Researcher: The binder covers a surface of strands and loops on a Corynebacterium peptidase M23 domain-containing protein, of which this may be one domain.

Target: MRWLIPLTVFLLCVTPAHAYVSPTGTVHVLRAFDRPEHDWLPGHRGVDLSLPVGGQVVAAGPGVVAFAGVVAGTPTVSVDHADGVRTTYQPVHARVSRGDEVREGQMLGVLGHPVDGYPGLHWGARRGQADYLNPLSLLDAPVIRLKPNP

Starting design, a 69-residue helical minibinder: SEEERRMRQDAMEFYTDIALDDPNRNVREELEKMKKEGPPPGMSKEQWEEFLKDFEEMAKMYEEELKQQ

Modelled complex:
Amino acid sequence: MRWLIPLTVFLLCVTPAHAYVSPTGTVHVLRAFDRPEHDWLPGHRGVDLSLPVGGQVVAAGPGVVAFAGVVAGTPTVSVDHADGVRTTYQPVHARVSRGDEVREGQMLGVLGHPVDGYPGLHWGARRGQADYLNPLSLLDAPVIRLKPNP
Amino acid sequence: SEEERRMRQDAMEFYTDIALDDPNRNVREELEKMKKEGPPPGMSKEQWEEFLKDFEEMAKMYEEELKQQ
Repeated sequence: MRWLIPLTVFLLCVTPAHAYVSPTGTVHVLRAFDRPEHDWLPGHRGVDLSLPVGGQVVAAGPGVVAFAGVVAGTPTVSVDHADGVRTTYQPVHARVSRGDEVREGQMLGVLGHPVDGYPGLHWGARRGQADYLNPLSLLDAPVIRLKPNP
Repeated sequence: SEEERRMRQDAMEFYTDIALDDPNRNVREELEKMKKEGPPPGMSKEQWEEFLKDFEEMAKMYEEELKQQ
């Protein structure tokens, strides 16, 4: 009995795996991920997904709202997830506030007018500083299971 | 132009991440480091300067937004 529990507990205590969903309900990509070689260089740090202005934007996974407001003129929401990923949603007029707990698929806000002429929802994902992920990879990611002492 | 819009979107995405790292991350020091490093291989000096200008403009705008809170 005691020996069967340690593997399950280690899995639960280290890195919970989360299935993510598209924040627009579709995977119609308008602008693909193009990871910059260095964090200060031009590139596309997420994907742009098709969504009409005023369309509903939902949390891609469960988490806590890390930011809801305006950044340099762009309405912005970000969510911190238990697996160490932060997702960012722009331009989004927030219907949530910093510190709110959100469920997967919970409404974060509505899509605002394009900033800089690019339509749709910019959806970014990163793990820590400057470790950008293609957020589409979150949708197909298998359940992450760490072996004991990986 | 479309290239200019793309570069501005790229700058906005980077700026957003720095701004949301709520620590006392010094955006002005980051900008100075970027200026000293210069453009990476494959990027013209003109493209790099445009990117830096957009980034600095965003820093100025966000600093003003914070004063109004």

Modeller: The structures are computed rather than measured, as is every verdict on whether binding rises, falls or holds. Each trial alters the baseline, meaning the best design so far.

Researcher: Take R6E. The binder's Arg6, in helix 1, touches the target's Tyr118 and Arg31, a like charge.

Modeller: The predicted effect is negative, and the binder cannot be reliably placed. Removing an apparent repulsion is not enough, for reasons the contacts leave open.

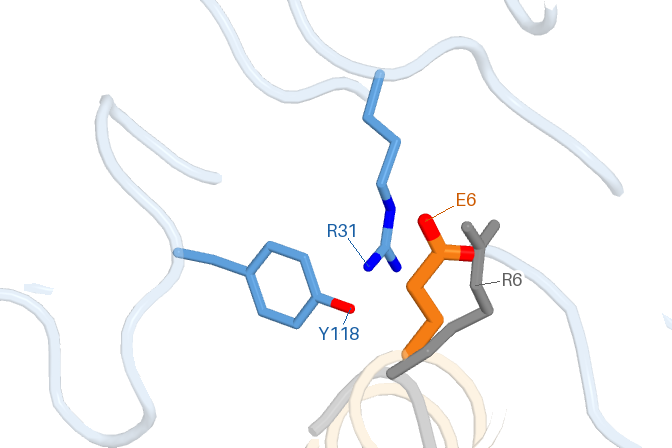
R6E near target Arg31 and Tyr118, with the old side chain gray, the new one orange and target residues blue. Dashes in these pictures mark polar contacts in a single prediction; the text goes by what most predictions agree on, which may be fewer bonds.

Researcher: What about M7H? Met7 rests against the target's Pro42.

Modeller: It is expected to hurt, and the binding position becomes uncertain. Flexible, nonpolar methionine may suit the proline ring better.

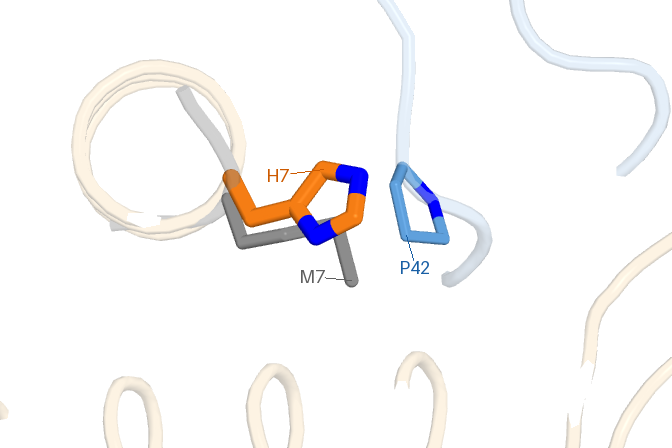
M7H beside target Pro42.

Researcher: And D10S? Asp10 forms a salt bridge with the target's Arg31, touches Pro42 and hydrogen-bonds to the Gly43 backbone.

Modeller: Computed binding goes up, making this the baseline. Serine gives up the bridge, keeps the Pro42 and Gly43 contacts, and adds hydrogen bonds to Arg45 and the Leu41 backbone. The binder's Glu13 also gains a salt bridge with Arg45. A small polar residue probably fits this loop more closely.

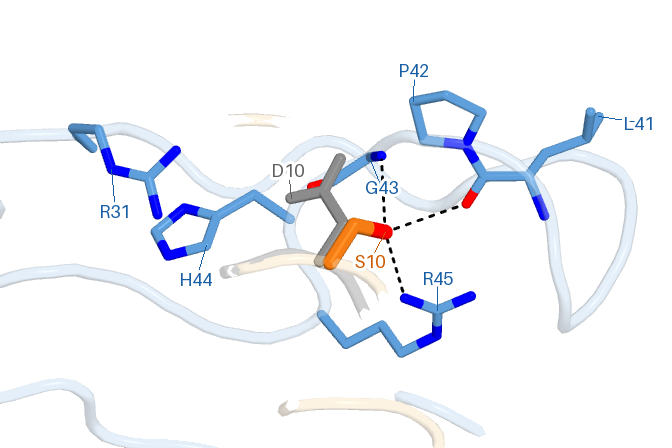
D10S with target Arg31 and the Leu41 to Arg45 loop.

Researcher: In helix 3, Met58 lies against the target's Ala72. What does M58Q do?

Modeller: It is predicted to be strongly deleterious, with no dependable placement. Burying an amide against a methyl group is probably costly.

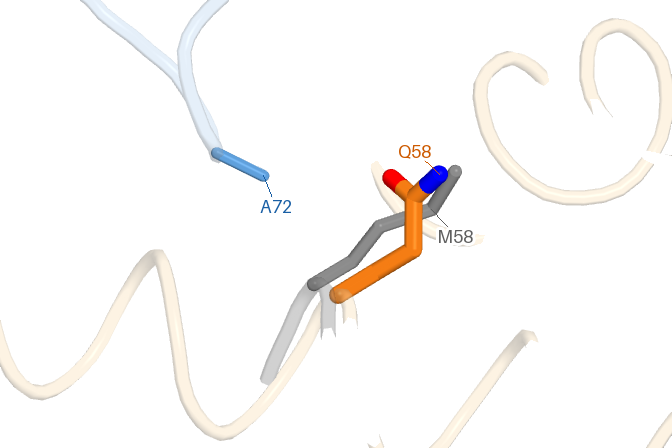
M58Q beside target Ala72.

Researcher: Consider E65K. Glu65, also in helix 3, touches the target's Val70 and Ala72 and hydrogen-bonds to the backbone of Ala72 and Gly73.

Modeller: Computed binding goes down sharply, and no reliable complex emerges. Lysine presumably cannot replace a carboxylate that accepts backbone hydrogen bonds.

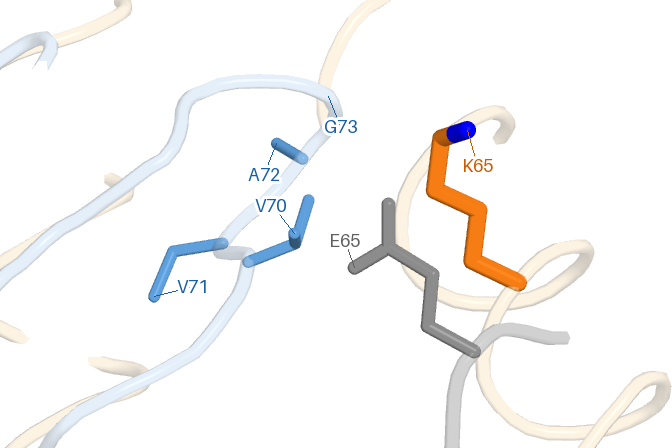
E65K with target Val70 to Gly73.

Researcher: How does F51A fare? Phe51, on the same helix, contacts the target's Trp40.

Modeller: It is predicted to be neutral, so the baseline stands. Alanine makes no lasting target contact, while helix 1 trades some polar contacts for others. The ring seems dispensable for binding.

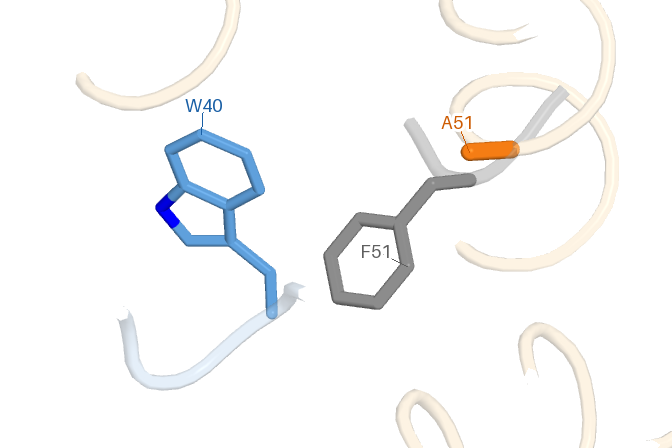
F51A near target Trp40.

Researcher: Take R6H/Y62F. Arg6 now makes a backbone hydrogen bond to the target's Tyr118, and Tyr62, in helix 3, touches Val71 and Ala72.

Modeller: The predicted effect is positive, and both are carried forward. His6 meets the target's Pro42 and hydrogen-bonds to the Gly43 backbone. Phe62 settles against Phe67, Val70 and Val71, a nonpolar patch that may prefer a ring without a hydroxyl. Neither substitution can be credited separately.

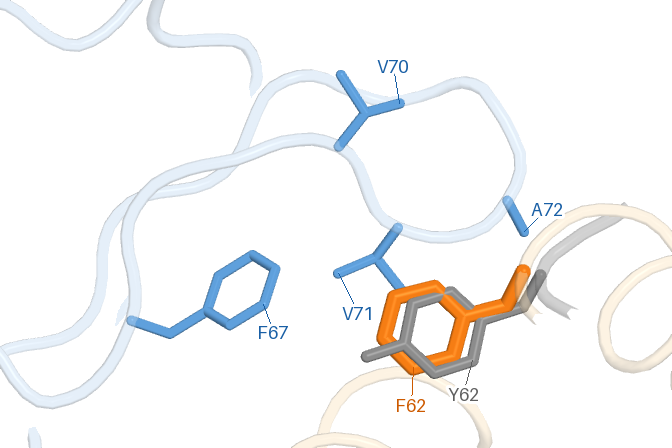
Y62F with target Phe67, Val70, Val71 and Ala72.

Researcher: And E13K/P41K? Glu13 touches the target's His44 and His122 and binds Arg45 through a salt bridge and a backbone hydrogen bond. The binder's loop residue Pro41 makes a backbone hydrogen bond to the target's Trp40.

Modeller: The pair is expected to hurt badly, and the placement becomes unreliable. Lysine facing Arg45 plausibly turns attraction into repulsion, though the loop substitution could contribute.

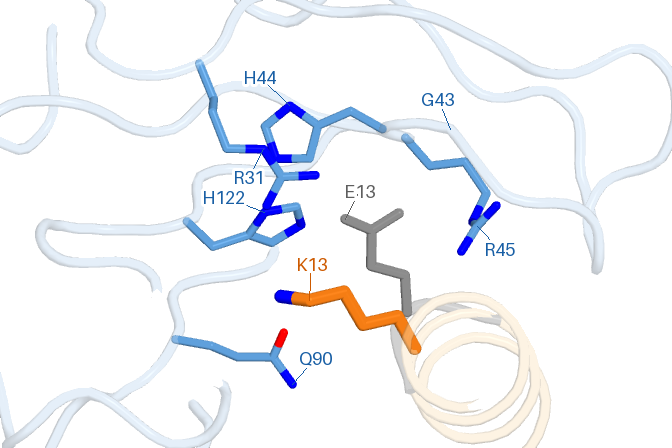
E13K among target His44, Arg45 and His122.

Researcher: What about E65W, replacing the glutamate that holds the target's Ala72 and Gly73 backbone?

Modeller: The predicted effect is strongly negative. Tryptophan touches the target's Phe67 and Val70 to Ala72 and hydrogen-bonds to the Val70 backbone. However, glutamate's hydrogen bonds vanish, as do the target contacts of the binder's Tyr15. Extra nonpolar surface apparently cannot compensate.

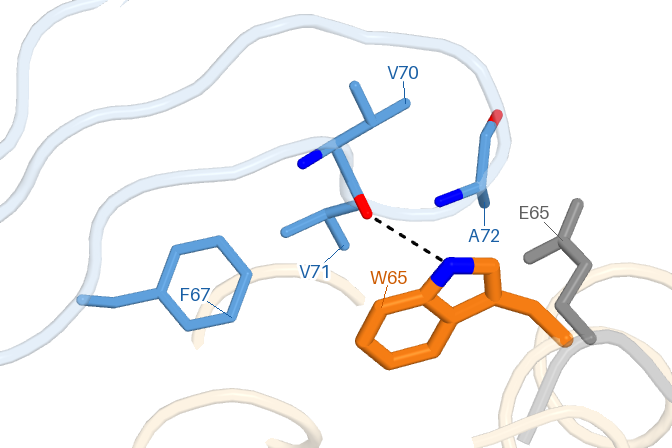
E65W with target Phe67 and Val70 to Ala72, the old binder laid onto the new pose.

Researcher: In helix 1, Phe14 touches the target's Asp39 and Trp40. What does F14I do?

Modeller: It is predicted to be beneficial and joins the baseline. Isoleucine lies against Trp40 and Arg45, and the binder's Met34 and Trp48 now reach Trp40 too. The smaller side chain may let them gather around that ring.

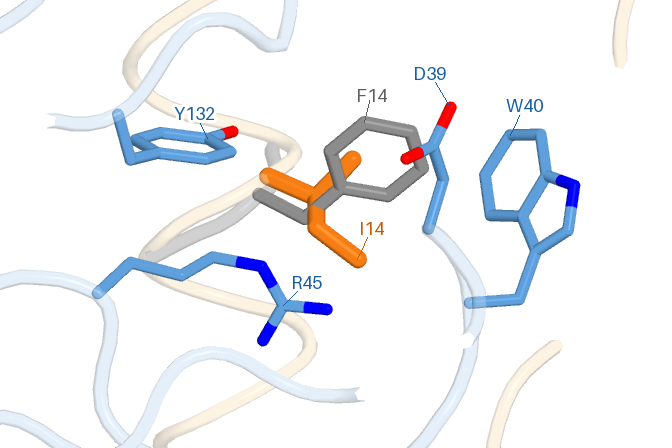
F14I with target Asp39, Trp40 and Arg45.

Researcher: Consider I14A/F62L. Ile14 contacts the target's Trp40 and Arg45, and Phe62 covers Phe67, Val70 and Val71.

Modeller: Computed binding goes down steeply, leaving no trustworthy arrangement. Shrinking both probably underfills two nonpolar contacts, but their shares cannot be separated.

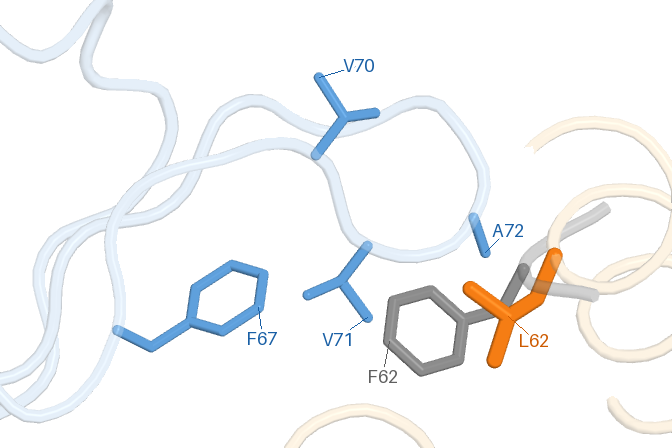
F62L with target Phe67, Val70, Val71 and Ala72.

Researcher: And D21A? Asp21, in helix 1, forms salt bridges with the target's Arg86 and Arg126.

Modeller: Computed binding is essentially unchanged, and aspartate stays. Alanine hardly reaches either arginine. Perhaps those bridges gain little over contact with water.

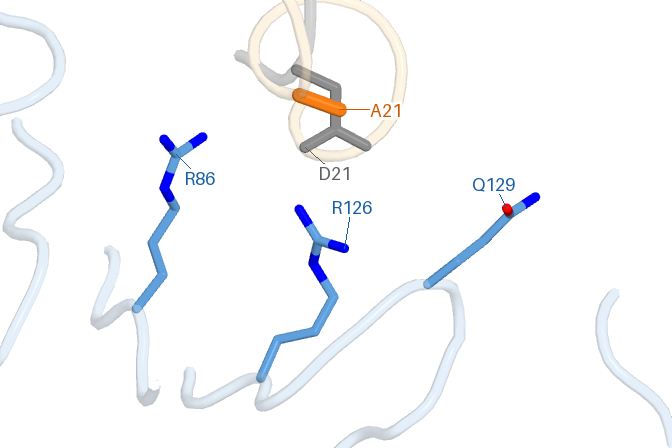
D21A near target Arg86 and Arg126.

Researcher: What about E13D/E65Q? Glu13 bridges to the target's Arg45, while Glu65 holds the Ala72 and Gly73 backbone.

Modeller: Together they are predicted to be highly deleterious. Asp13 hydrogen-bonds to His122 and the Arg45 backbone but lacks the salt bridge, probably being too short. Gln65 bonds to the Val70 backbone instead, and the binder's Phe62 loses Phe67 and Val70. Either substitution could be responsible.

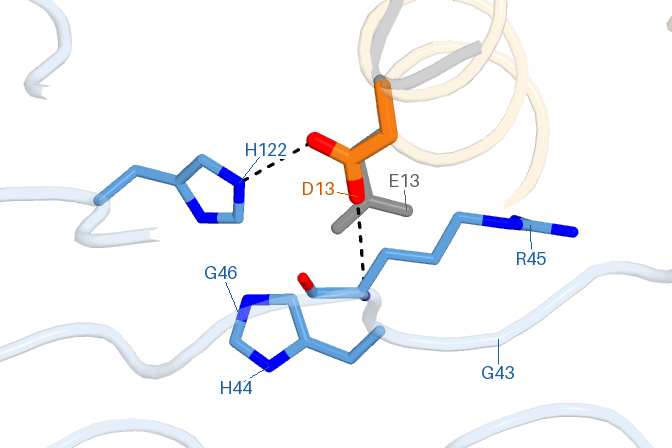
E13D with target His44, Arg45 and His122.

Researcher: Take S10Q. Ser10 touches the target's Pro42 and hydrogen-bonds to the Gly43 backbone.

Modeller: It is expected to hurt considerably. Glutamine keeps both contacts and adds a hydrogen bond to Arg45, yet the binder's His6 loses its hold on Pro42 and Gly43. The longer side chain may crowd its neighbour off the loop.

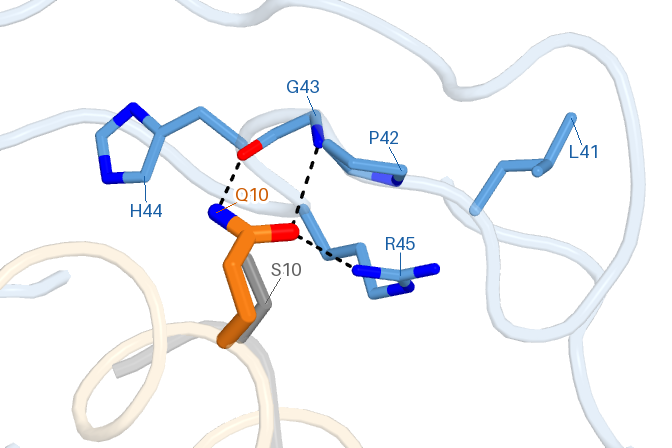
S10Q with the target's Leu41 to Arg45 loop.

Researcher: And P41D/E65Q? The binder's Pro41 only grazes the target's His38 and Leu41, and Glu65 binds the Ala72 and Gly73 backbone.

Modeller: The predicted effect is heavily negative. Asp41 remains just as peripheral, while Gln65 again shifts to Val70 and the binder's Phe62 again loses Phe67 and Val70. That recurrence points toward E65Q, although it is not tested alone.

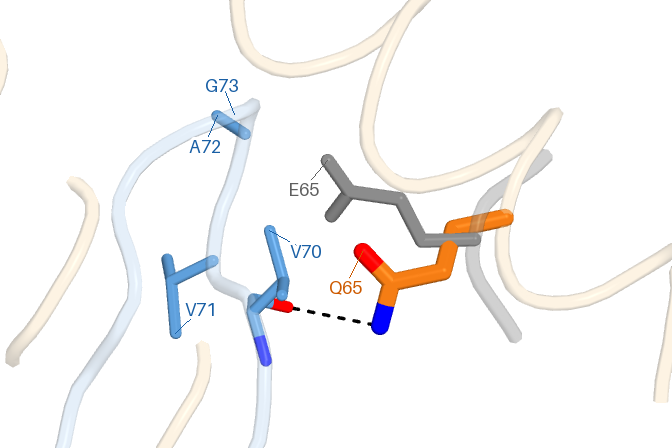
E65Q with target Val70 to Gly73.

Researcher: How does L20V fare? Leu20, in helix 1, touches the target's Phe67 and makes a backbone hydrogen bond to Arg86.

Modeller: Computed binding goes up, and valine is kept. It loses that hydrogen bond but nestles against Phe67, Ser78 and Arg86, while the binder's Ala19 reaches Val71. The shorter side chain may let the helix sit closer to the strands.

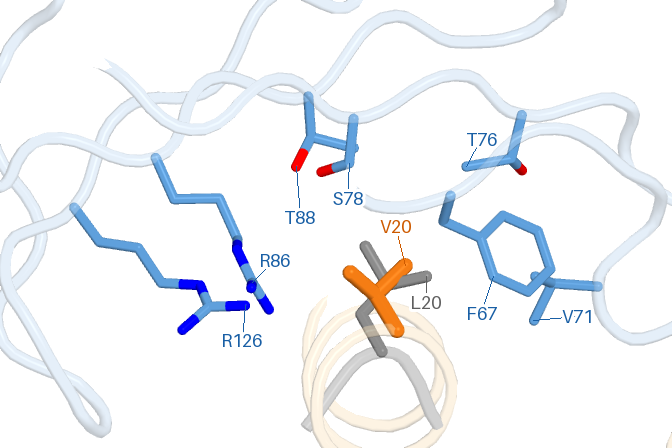
L20V with target Phe67, Val71, Ser78 and Arg86.

Researcher: What about Q9E? Gln9 hydrogen-bonds to the target's Arg31 and touches Tyr118.

Modeller: It is predicted to be neutral, leaving the baseline as it is. Glutamate keeps Tyr118 and forms a salt bridge with Arg31, whose benefit may be offset by the cost of shedding water.

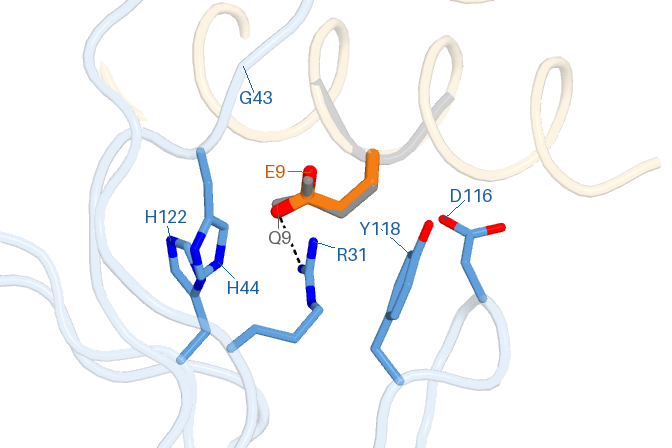
Q9E with target Arg31 and Tyr118.

Researcher: And T16L? Thr16 touches the target's Gln90 and hydrogen-bonds to it.

Modeller: The predicted effect is negative. Leucine leaves Gln90 for Val71, and the binder's Ala19 and Met12 lose contact with Val71 and Ala72, respectively. It probably costs a useful hydrogen bond while displacing its neighbours.

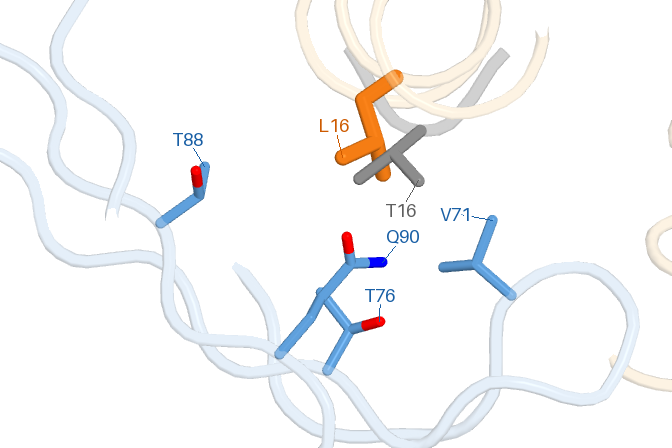
T16L with target Val71 and Gln90.

Researcher: Which design is best overall?

Modeller: The one carrying R6H/D10S/F14I/L20V/Y62F. Its predicted binding is far better than the starting design's, and its interface is modelled with confidence.

Final design: SEEERHMRQSAMEIYTDIAVDDPNRNVREELEKMKKEGPPPGMSKEQWEEFLKDFEEMAKMFEEELKQQ

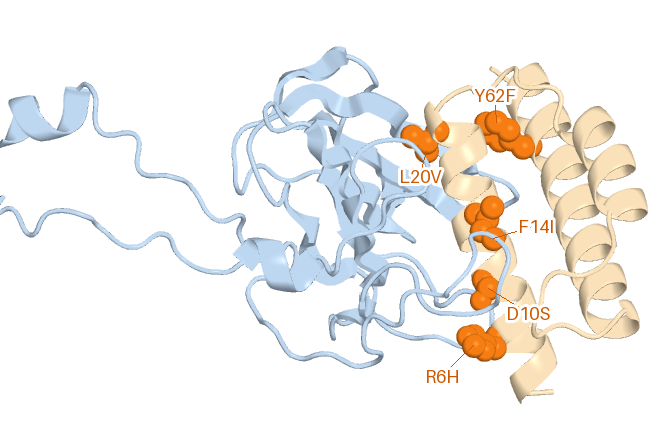
The final complex, with the target pale blue, the binder pale orange and side chains that differ from the start as orange spheres.

Researcher: So what does this target want from a binder?

Modeller: Along helix 1, the predictions favor methionine at 7 and a small polar residue at 10 against the target's Pro42 loop, and threonine at 16 for Gln90. They favor compact, branched nonpolar residues at 14 and 20, facing Trp40 and Phe67. In helix 3, they favor methionine at 58 over Ala72 and glutamate at 65 for the Ala72 and Gly73 backbone.

Glutamate at 13 facing Arg45, histidine at 6 and phenylalanine at 62 also look favorable, though that evidence comes from paired substitutions. Binder positions 21 and 51 tolerate alanine, and 9 accepts glutamate.

The predictions argue against glutamate at 6, histidine at 7, longer side chains at 10 or 16, glutamine at 58, shrinking Ile14 and Phe62 together, and replacing the glutamates at 13 and 65.